# Reading a minibinder's interface with a transthyretin-like protein

The target is a transthyretin-like family protein from Chromadorea.

Target sequence: MLKNFLLLATLIGVCSALDQSYAVKGKLLCGAKPAANVRVKLWEEDSGPDPDDLLAQGYTDSNGDFKLEGGTAELTPIDPIFKVYHDCDDGIKPGSRKVKFGLPKSYITNGKKALKTFDIGVLNLETIFPAEEREMIVSRRRRELDQLIDEAFEGLF

Starting minibinder: QSYKERQIIKLREIARILKKRVPEEEKKTIDFLEYNLDYIEEHPAEDDEETLIIIARTLLDLIKKNQ

Predicted structure:
Amino acid sequence: MLKNFLLLATLIGVCSALDQSYAVKGKLLCGAKPAANVRVKLWEEDSGPDPDDLLAQGYTDSNGDFKLEGGTAELTPIDPIFKVYHDCDDGIKPGSRKVKFGLPKSYITNGKKALKTFDIGVLNLETIFPAEEREMIVSRRRRELDQLIDEAFEGLF
Amino acid sequence: QSYKERQIIKLREIARILKKRVPEEEKKTIDFLEYNLDYIEEHPAEDDEETLIIIARTLLDLIKKNQ
């Protein structure tokens, strides 16, 4: 009886040692307005054959704020990823665009509850300038990126 | 150098200069953006240009806010 309790306690301890958790927060904007009710997900991506794990999901609030916390049991360090599913660039038809950001592994907690929350700060999801026509996605995206970079340099100097 | 690599270089330079000009609370956003420039360079993917646009837009917002 006692020997079986000690074996069970040891097995429970080993399983808990595999737990990894992560917490992330931030604010999303769509242009000058909060990006409210935007779907956000916290994932664990694996470069090996194991499937990726969804750790948490939710929606931004009316101020564009979110906080996600989740965890999983994995033998190797998790690779935390933040994903956003938004339609900030068009009011006529919601076409979900998936964007992903890597999260620093230094905020991984060994255990079921995250001890630290990584704050991404404030991101602006607006990806199309007003009054521009939609074009082929690749050429539009590159023109948009080039314009934003040029404007940023002009703003610094 | 590919197109993506050239834009990453430019965005790093913008972030480096801007980080010296913003309040401490905004530096965390710039640190996160720089982290993702490195992440994209190390883990290239098809949808990276969408992430780069958001990085550039966010840097531009910070520049305008701190002019």
């Amino acid at each position: 009886m006692l020997k079986n309790f000690l074996l069970l306690a040891t097995l429970i301890g080993v399983c808990s040692a595999l737990d990894q958790s992560y917490a992330v927060k931030g604010k999303l904007l769509c242009g000058a307005k909060p990006a409210a009710n935007v779907r956000v997900k916290l994932w664990e991506e694996d470069s090996g054959p194991d499937p990726d794990d969804l750790l948490a999901q939710g929606y931004t609030d009316s101020n564009g704020d979110f906080k996600l916390e989740g965890g999983t049991a994995e033998l190797t360090p998790i690779d935390p990823i933040f994903k956003v599913y938004h339609d900030c660039d068009d009011g006529i038809k919601p076409g979900s665009r998936k964007v992903k950001f890597g999260l620093p592994k230094s905020y991984i907690t060994n255990g079921k509850k995250a001890l630290k929350t990584f704050d991404i700060g404030v991101l602006n999801l607006e990806t199309i300038f007003p009054a521009e026509e939609r074009e082929m996605i690749v050429s539009r995206r590159r023109r948009e990126l080039d314009q934003l970079i040029d404007e940023a340099f002009e703003g610094l100097f | 150098q590919s197109y993506k690599e050239r834009q990453i270089i430019k965005l790093r330079e913008i972030a480096r200069i801007l980080k010296k000009r913003v309040p401490e609370e905004e530096k965390k956003t710039i640190d996160f953006l720089e982290y993702n420039l490195d992440y994209i360079e190390e883990h290239p993917a098809e949808d990276d240009e969408e992430t780069l646009i958001i990085i550039a837009r966010t840097l531009l917002d910070l520049i305008k806010k701190n002019q």

All structures and effects on binding described here come from a computer model, and none has been measured.

## The binder's loop and the target's strands

Design 1. The starting sequence is the incumbent, the best design so far. Its loop residue A45 has no lasting contact with the target. What does A45D do?

Result: Predicted binding is essentially unchanged, and the incumbent stays. The aspartate reaches target K100, but a contact with a flexible, probably exposed lysine may be worth little.

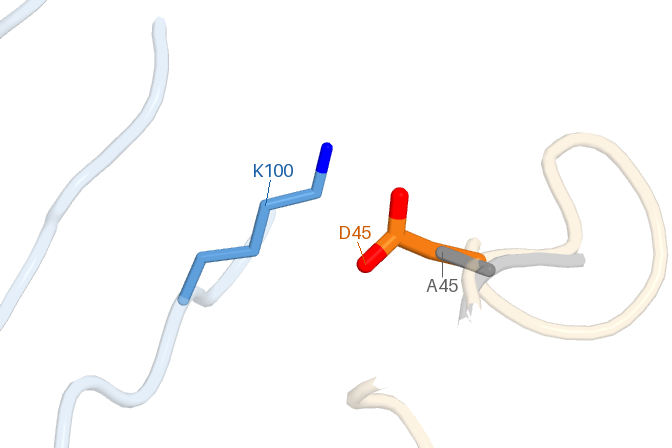
A45D beside target K100, with the old side chain gray, the new one orange and target residues blue. Throughout, dashed lines are the polar contacts of just the one model drawn; the text counts only contacts that most of the models share.

Design 2. Binder E13 grazes target F153, I14 lies against the target helix at I149, A152, F153 and L156, and F32 sits among target F101, L103, F118, I120 and L123. How do E13W, I14Y and F32W fare together?

Result: The design is far less likely to bind, by the model, which cannot place it reliably. Larger rings may overcrowd the closely fitted sites at 14 and 32, though no single change can be blamed.

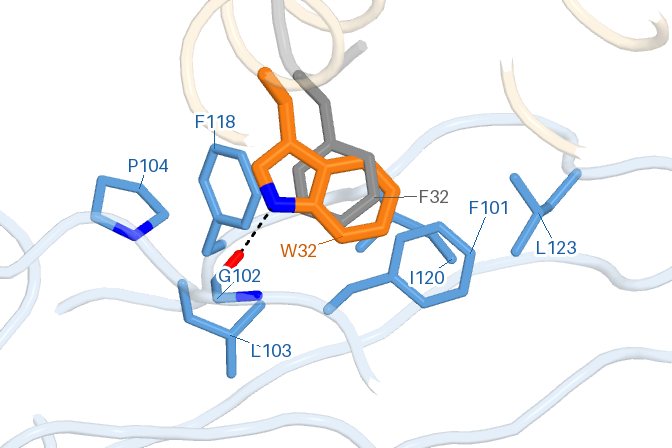
F32W among target F101, L103, F118, I120 and L123.

Design 3. In binder helix 3, E50 forms salt bridges with target R97 and R141. What follows from E50N?

Result: Predicted binding holds about level, so E50 stays. Asparagine gives up both salt bridges but still touches R141 and hydrogen bonds to it. A neutral polar group seems sufficient here.

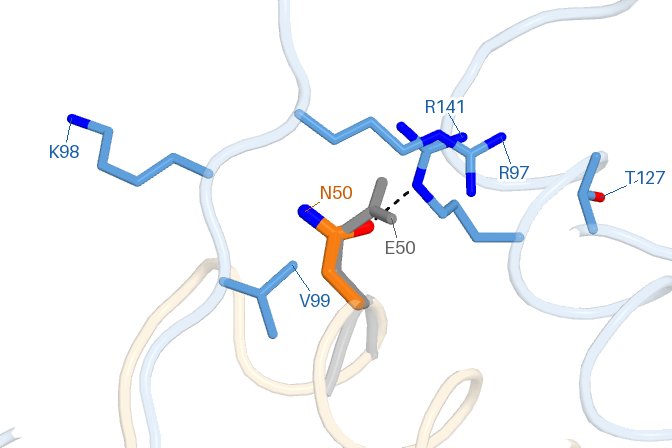
E50N near target R97 and R141.

Design 4. K28, in binder helix 2, only brushes target D119. What is the effect of K28P?

Result: Predicted binding is weaker. Proline just reaches target F118, and binder T29 shifts its hydrogen bond from the backbone of target V122 to that of I120. Binder E50 gains contact with target V99, while T51 loses its bond to target K100. Proline lacks a backbone NH and may distort the helix, displacing its neighbours.

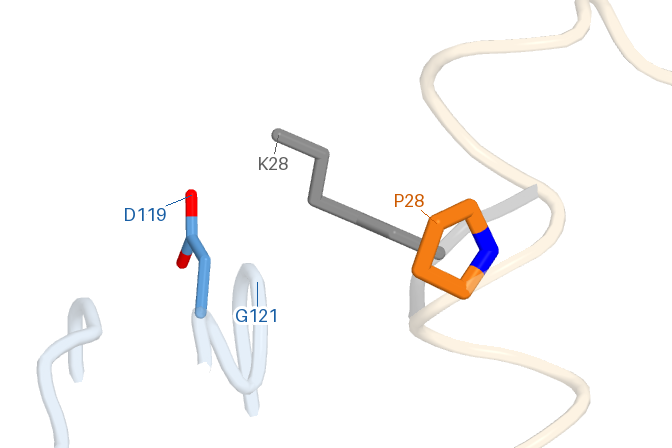
K28P beside target D119 and G121.

Design 5. Binder Y35 rests on target G102, L103 and P104 and hydrogen bonds to the L103 backbone. What happens when Y35F removes its hydroxyl?

Result: Predicted binding is stronger, and this design becomes the incumbent. Phenylalanine keeps all three ring contacts without the hydrogen bond. The ring probably does the useful work on this largely nonpolar loop, where a hydroxyl may not repay the cost of shedding water.

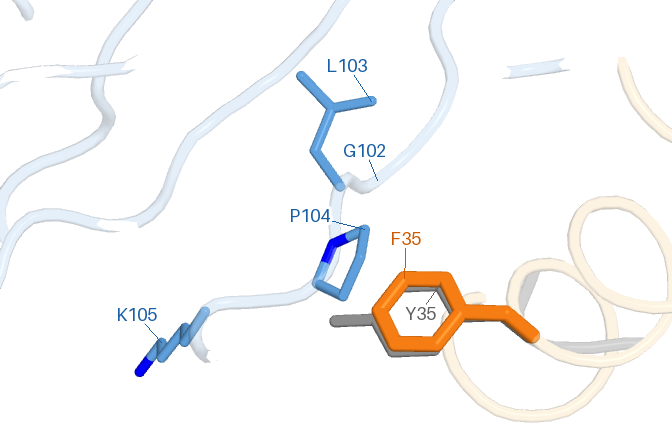
Y35F against target G102, L103 and P104.

## Helix 3 and the neighbouring contacts

Design 6. Binder R21 hydrogen bonds to the backbone of target L156, and E50 pairs with target R97 and R141. Binder R57 touches target N124 and L148 and forms a salt bridge with E126. Where do R21N, E50N and R57H leave the design?

Result: It is about as likely to bind as the incumbent, by the model, and is not kept. N21 has no stable contact, N50 hydrogen bonds to target R141, and binder I17 loses target F157. H57 bonds to the backbone of target E126 and touches I128 and L148. These new contacts may offset the lost ones, and none of the three charges appears essential.

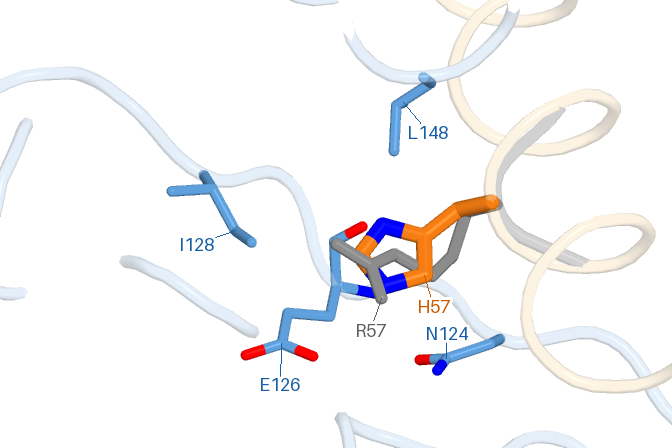
R57H among target N124, E126, I128 and L148.

Design 7. Binder T58 lies against target L123 and hydrogen bonds to the backbone of N124. What does T58I bring?

Result: Predicted binding is far weaker, with no dependable bound arrangement. Isoleucine has no hydroxyl, so the likely cause is that a polar backbone group on the target strand is left covered and without a partner. Extra bulk could add to the problem.

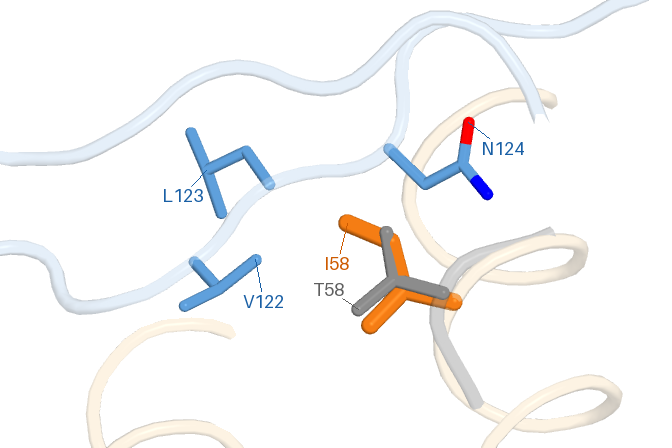
T58I beside target V122, L123 and N124.

Design 8. Binder N36 touches target F101 and hydrogen bonds to the G102 backbone, while binder L52 and A56 meet target L145 and L148, respectively. How does the combination of N36K, L52V and A56G perform?

Result: By the model, it is much less likely to bind, and its position on the target is uncertain. Lysine brings a long, charged chain near F101, valine shortens a hydrophobic contact, and glycine tends to destabilize helices. Any of these could contribute.

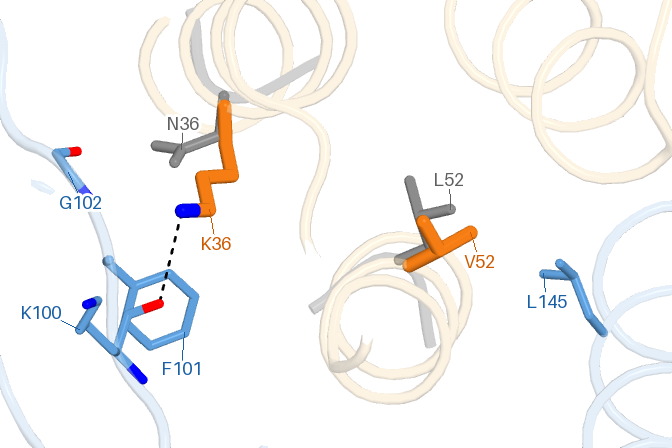
N36K and L52V with target F101, G102 and L145.

Design 9. Binder E13 touches target F153, T29 hydrogen bonds to the backbone of target V122, and loop residue D47 skims target K98 and K100. What comes of E13R, T29Y and D47S?

Result: This design is less likely to bind, by the model. R13 still touches F153, S47 remains marginal, and binder E50 gains target V99. Y29 trades the V122 bond for one to target D119 and lies along D119, I120 and G121. Binder K28 loses its contacts with D119 and G121, including a salt bridge. The tyrosine may crowd it out, although that change is not tested alone.

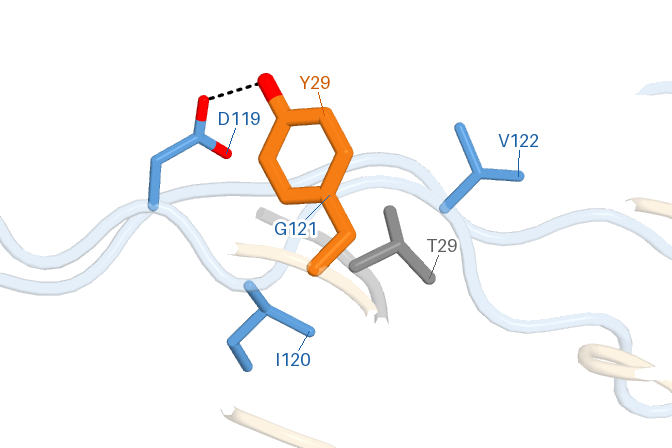
T29Y along target D119, I120, G121 and V122.

Design 10. Binder I53 contacts target R141 and L145. How does the smaller, more polar side chain of I53T fare?

Result: The model makes it more likely to bind, and it takes over as the incumbent, carrying Y35F with it. T53 touches target T127 instead, and binder R57 gains a hydrogen bond to the backbone of target E126. The smaller residue may let helix 3 settle closer to this loop.

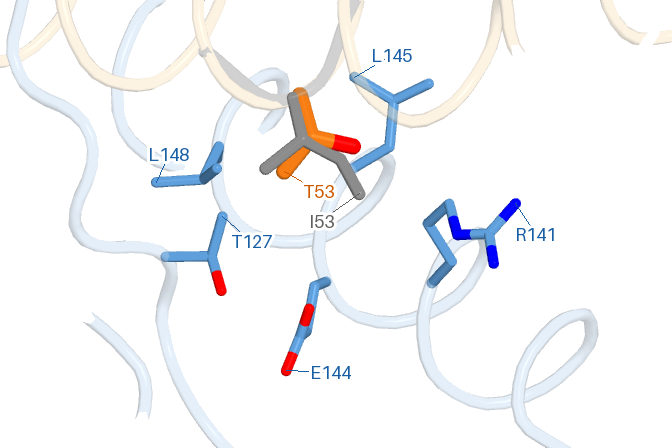
I53T among target T127, R141 and L145.

## The nonpolar patch and the adjoining strand

Design 11. Binder L11 touches target I149, F32 occupies the patch formed by target F101, L103, F118, I120 and L123, and A56 meets target L148. What do L11I, F32L and A56G do together?

Result: Predicted binding is much weaker. I11 keeps its contact, but L32 no longer reaches F101 or L123, and G56 hardly meets L148. Binder K28 also loses target D119 and G121. New hydrogen bonds from binder T29, Y39 and E50 to target I120, E45 and H86, respectively, do not compensate. Poorer filling at 32 and 56 is a plausible cause, though their effects cannot be separated.

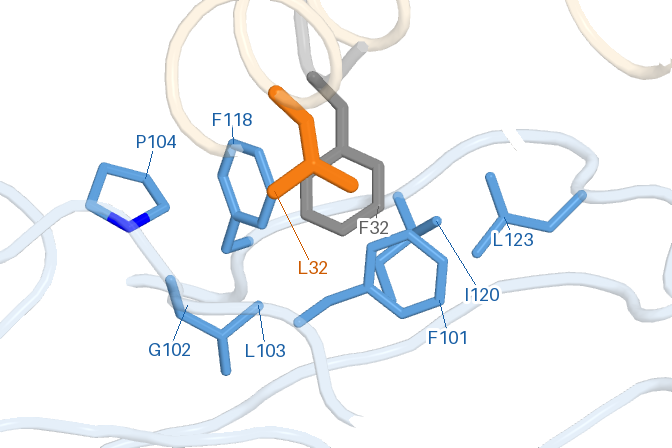
F32L among target F101, L103, F118, I120 and L123.

Design 12. Binder T58 touches target L123 and bonds to the N124 backbone. T58V keeps nearly the same shape, with a methyl in place of the hydroxyl. What is the outcome?

Result: The design is far less likely to bind, by the model. Valine touches L123 and N124 but makes no hydrogen bond, and binder D61 loses its close fit against N124. Since valine and isoleucine both fare so poorly, the missing hydroxyl is a better explanation than size.

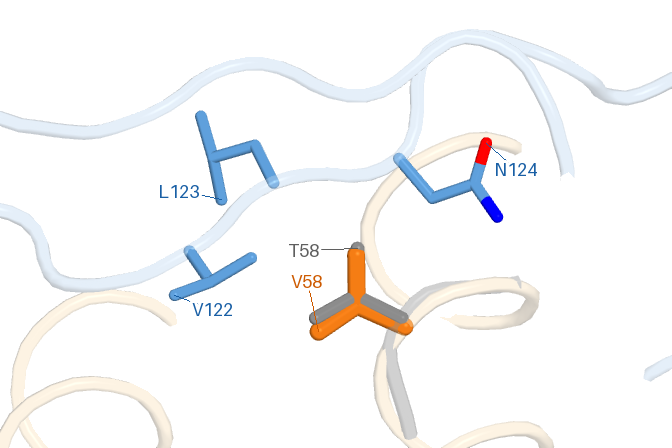
T58V beside target V122, L123 and N124.

## Helices 1 and 2 of the binder

Design 13. In the incumbent, binder E13 makes only glancing contact with target F153. What does E13L do?

Result: There is no appreciable shift in predicted binding, and E13 stays. Leucine does settle against F153, but this position is probably too peripheral for the added hydrophobic contact to count for much.

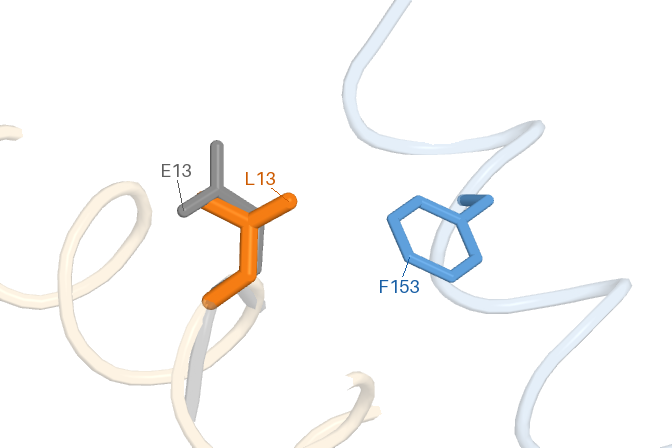
E13L next to target F153.

Design 14. Binder Y3 touches target R142 and D146 and hydrogen bonds to both. Binder L11 contacts target I149, and E26 has no regular partner on the target. How do Y3L, L11Q and E26D fare?

Result: Predicted binding is stronger, and the new incumbent carries all three changes. L3 only grazes D146, Q11 keeps the I149 contact, and D26 stays clear of the target. Elsewhere, binder Q7 gains a hydrogen bond to target D146, L18 reaches target L156, and K64 forms a salt bridge with target E151. Binder K10 loses target F153, and E50 loses its close contact with target R141. The binder may sit slightly differently along the target helix, but no one change can take the credit.

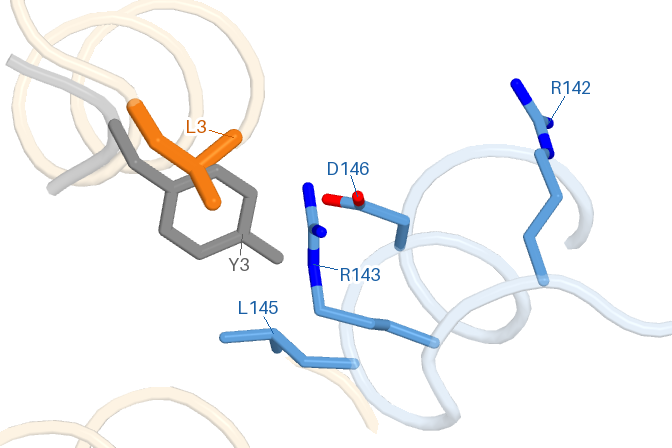
Y3L near target R142 and D146.

Design 15. Binder N36 lies against target F101 and hydrogen bonds to the G102 backbone. What is the effect of N36T alone?

Result: The model finds it about equally likely to bind, so N36 stays. Threonine keeps the F101 contact without the hydrogen bond. Binder Y39 loses target I81, T51 loses its bond to target K100, and D61 fits less closely against target N124. The contacts do not explain why these losses cost so little.

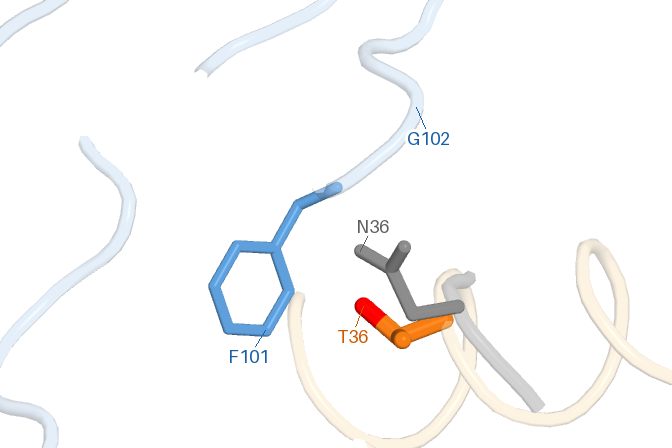
N36T beside target F101 and G102.

Design 16. Binder L3 brushes target D146, I14 lies against target A152, F153 and L156, and F35 covers target G102, L103 and P104. What follows from L3H, I14Q and F35I?

Result: Predicted binding is weaker, and the incumbent stands. H3 touches R142 and hydrogen bonds to D146, Q14 loses A152 but bonds to the I149 backbone, and I35 moves to P104 and F118, all on the target. Binder K10 and I17 gain target F153 and F157, while F32 loses target L103 and T51 its bond to K100. A polar group at 14 and the missing ring at 35 may outweigh the new hydrogen bonds, though neither is tested alone.

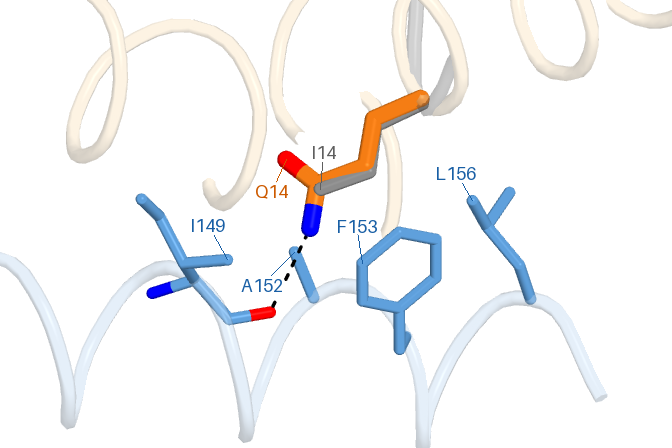
I14Q against target I149, A152, F153 and L156.

## What the target asks of a binder

The best overall is Design 14, which carries Y3L, L11Q, E26D, Y35F and I53T. Its predicted binding is far stronger than that of the start, and its interface is modelled with confidence.

Final sequence: QSLKERQIIKQREIARILKKRVPEEDKKTIDFLEFNLDYIEEHPAEDDEETLTIIARTLLDLIKKNQ

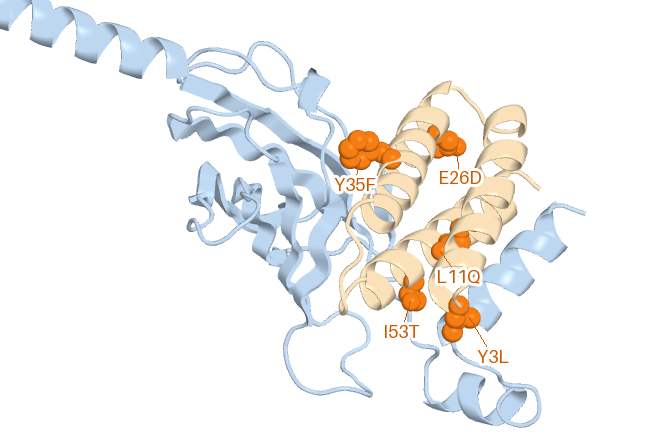
The whole final complex, with the target pale blue, the binder pale orange and the side chains that differ from the start as orange spheres.

The predictions favor a binder that covers two nonpolar surfaces. On the target's strands and loops, binder F32 fills the patch around F101, L103, F118, I120 and L123, F35 covers G102 to P104, and I54 meets V99, F101 and L125. On the target helix from L145 to L156, binder I14, I17, L18, L52, A56, L60 and I63 supply aliphatic contacts. Designs that alter 14, 32 or 56 all have weaker predicted binding, although each includes other changes.

The clearest requirement is threonine at binder position 58, hydrogen bonded to the backbone of target N124. Single changes also favor phenylalanine over tyrosine at 35 and threonine over isoleucine at 53, beside target T127. Binder positions 13, 36, 45 and 50 tolerate the changes tried singly, without a predicted gain.

The model argues against nonpolar replacements for T58 and proline at 28. More tentatively, it disfavors resizing F32, a bulky ring at 29, aromatic or polar residues at 14, and glycine at 56. Added hydrogen bonds do not reliably strengthen predicted binding, and appear to matter most where, as at T58, they satisfy target backbone that the binder covers.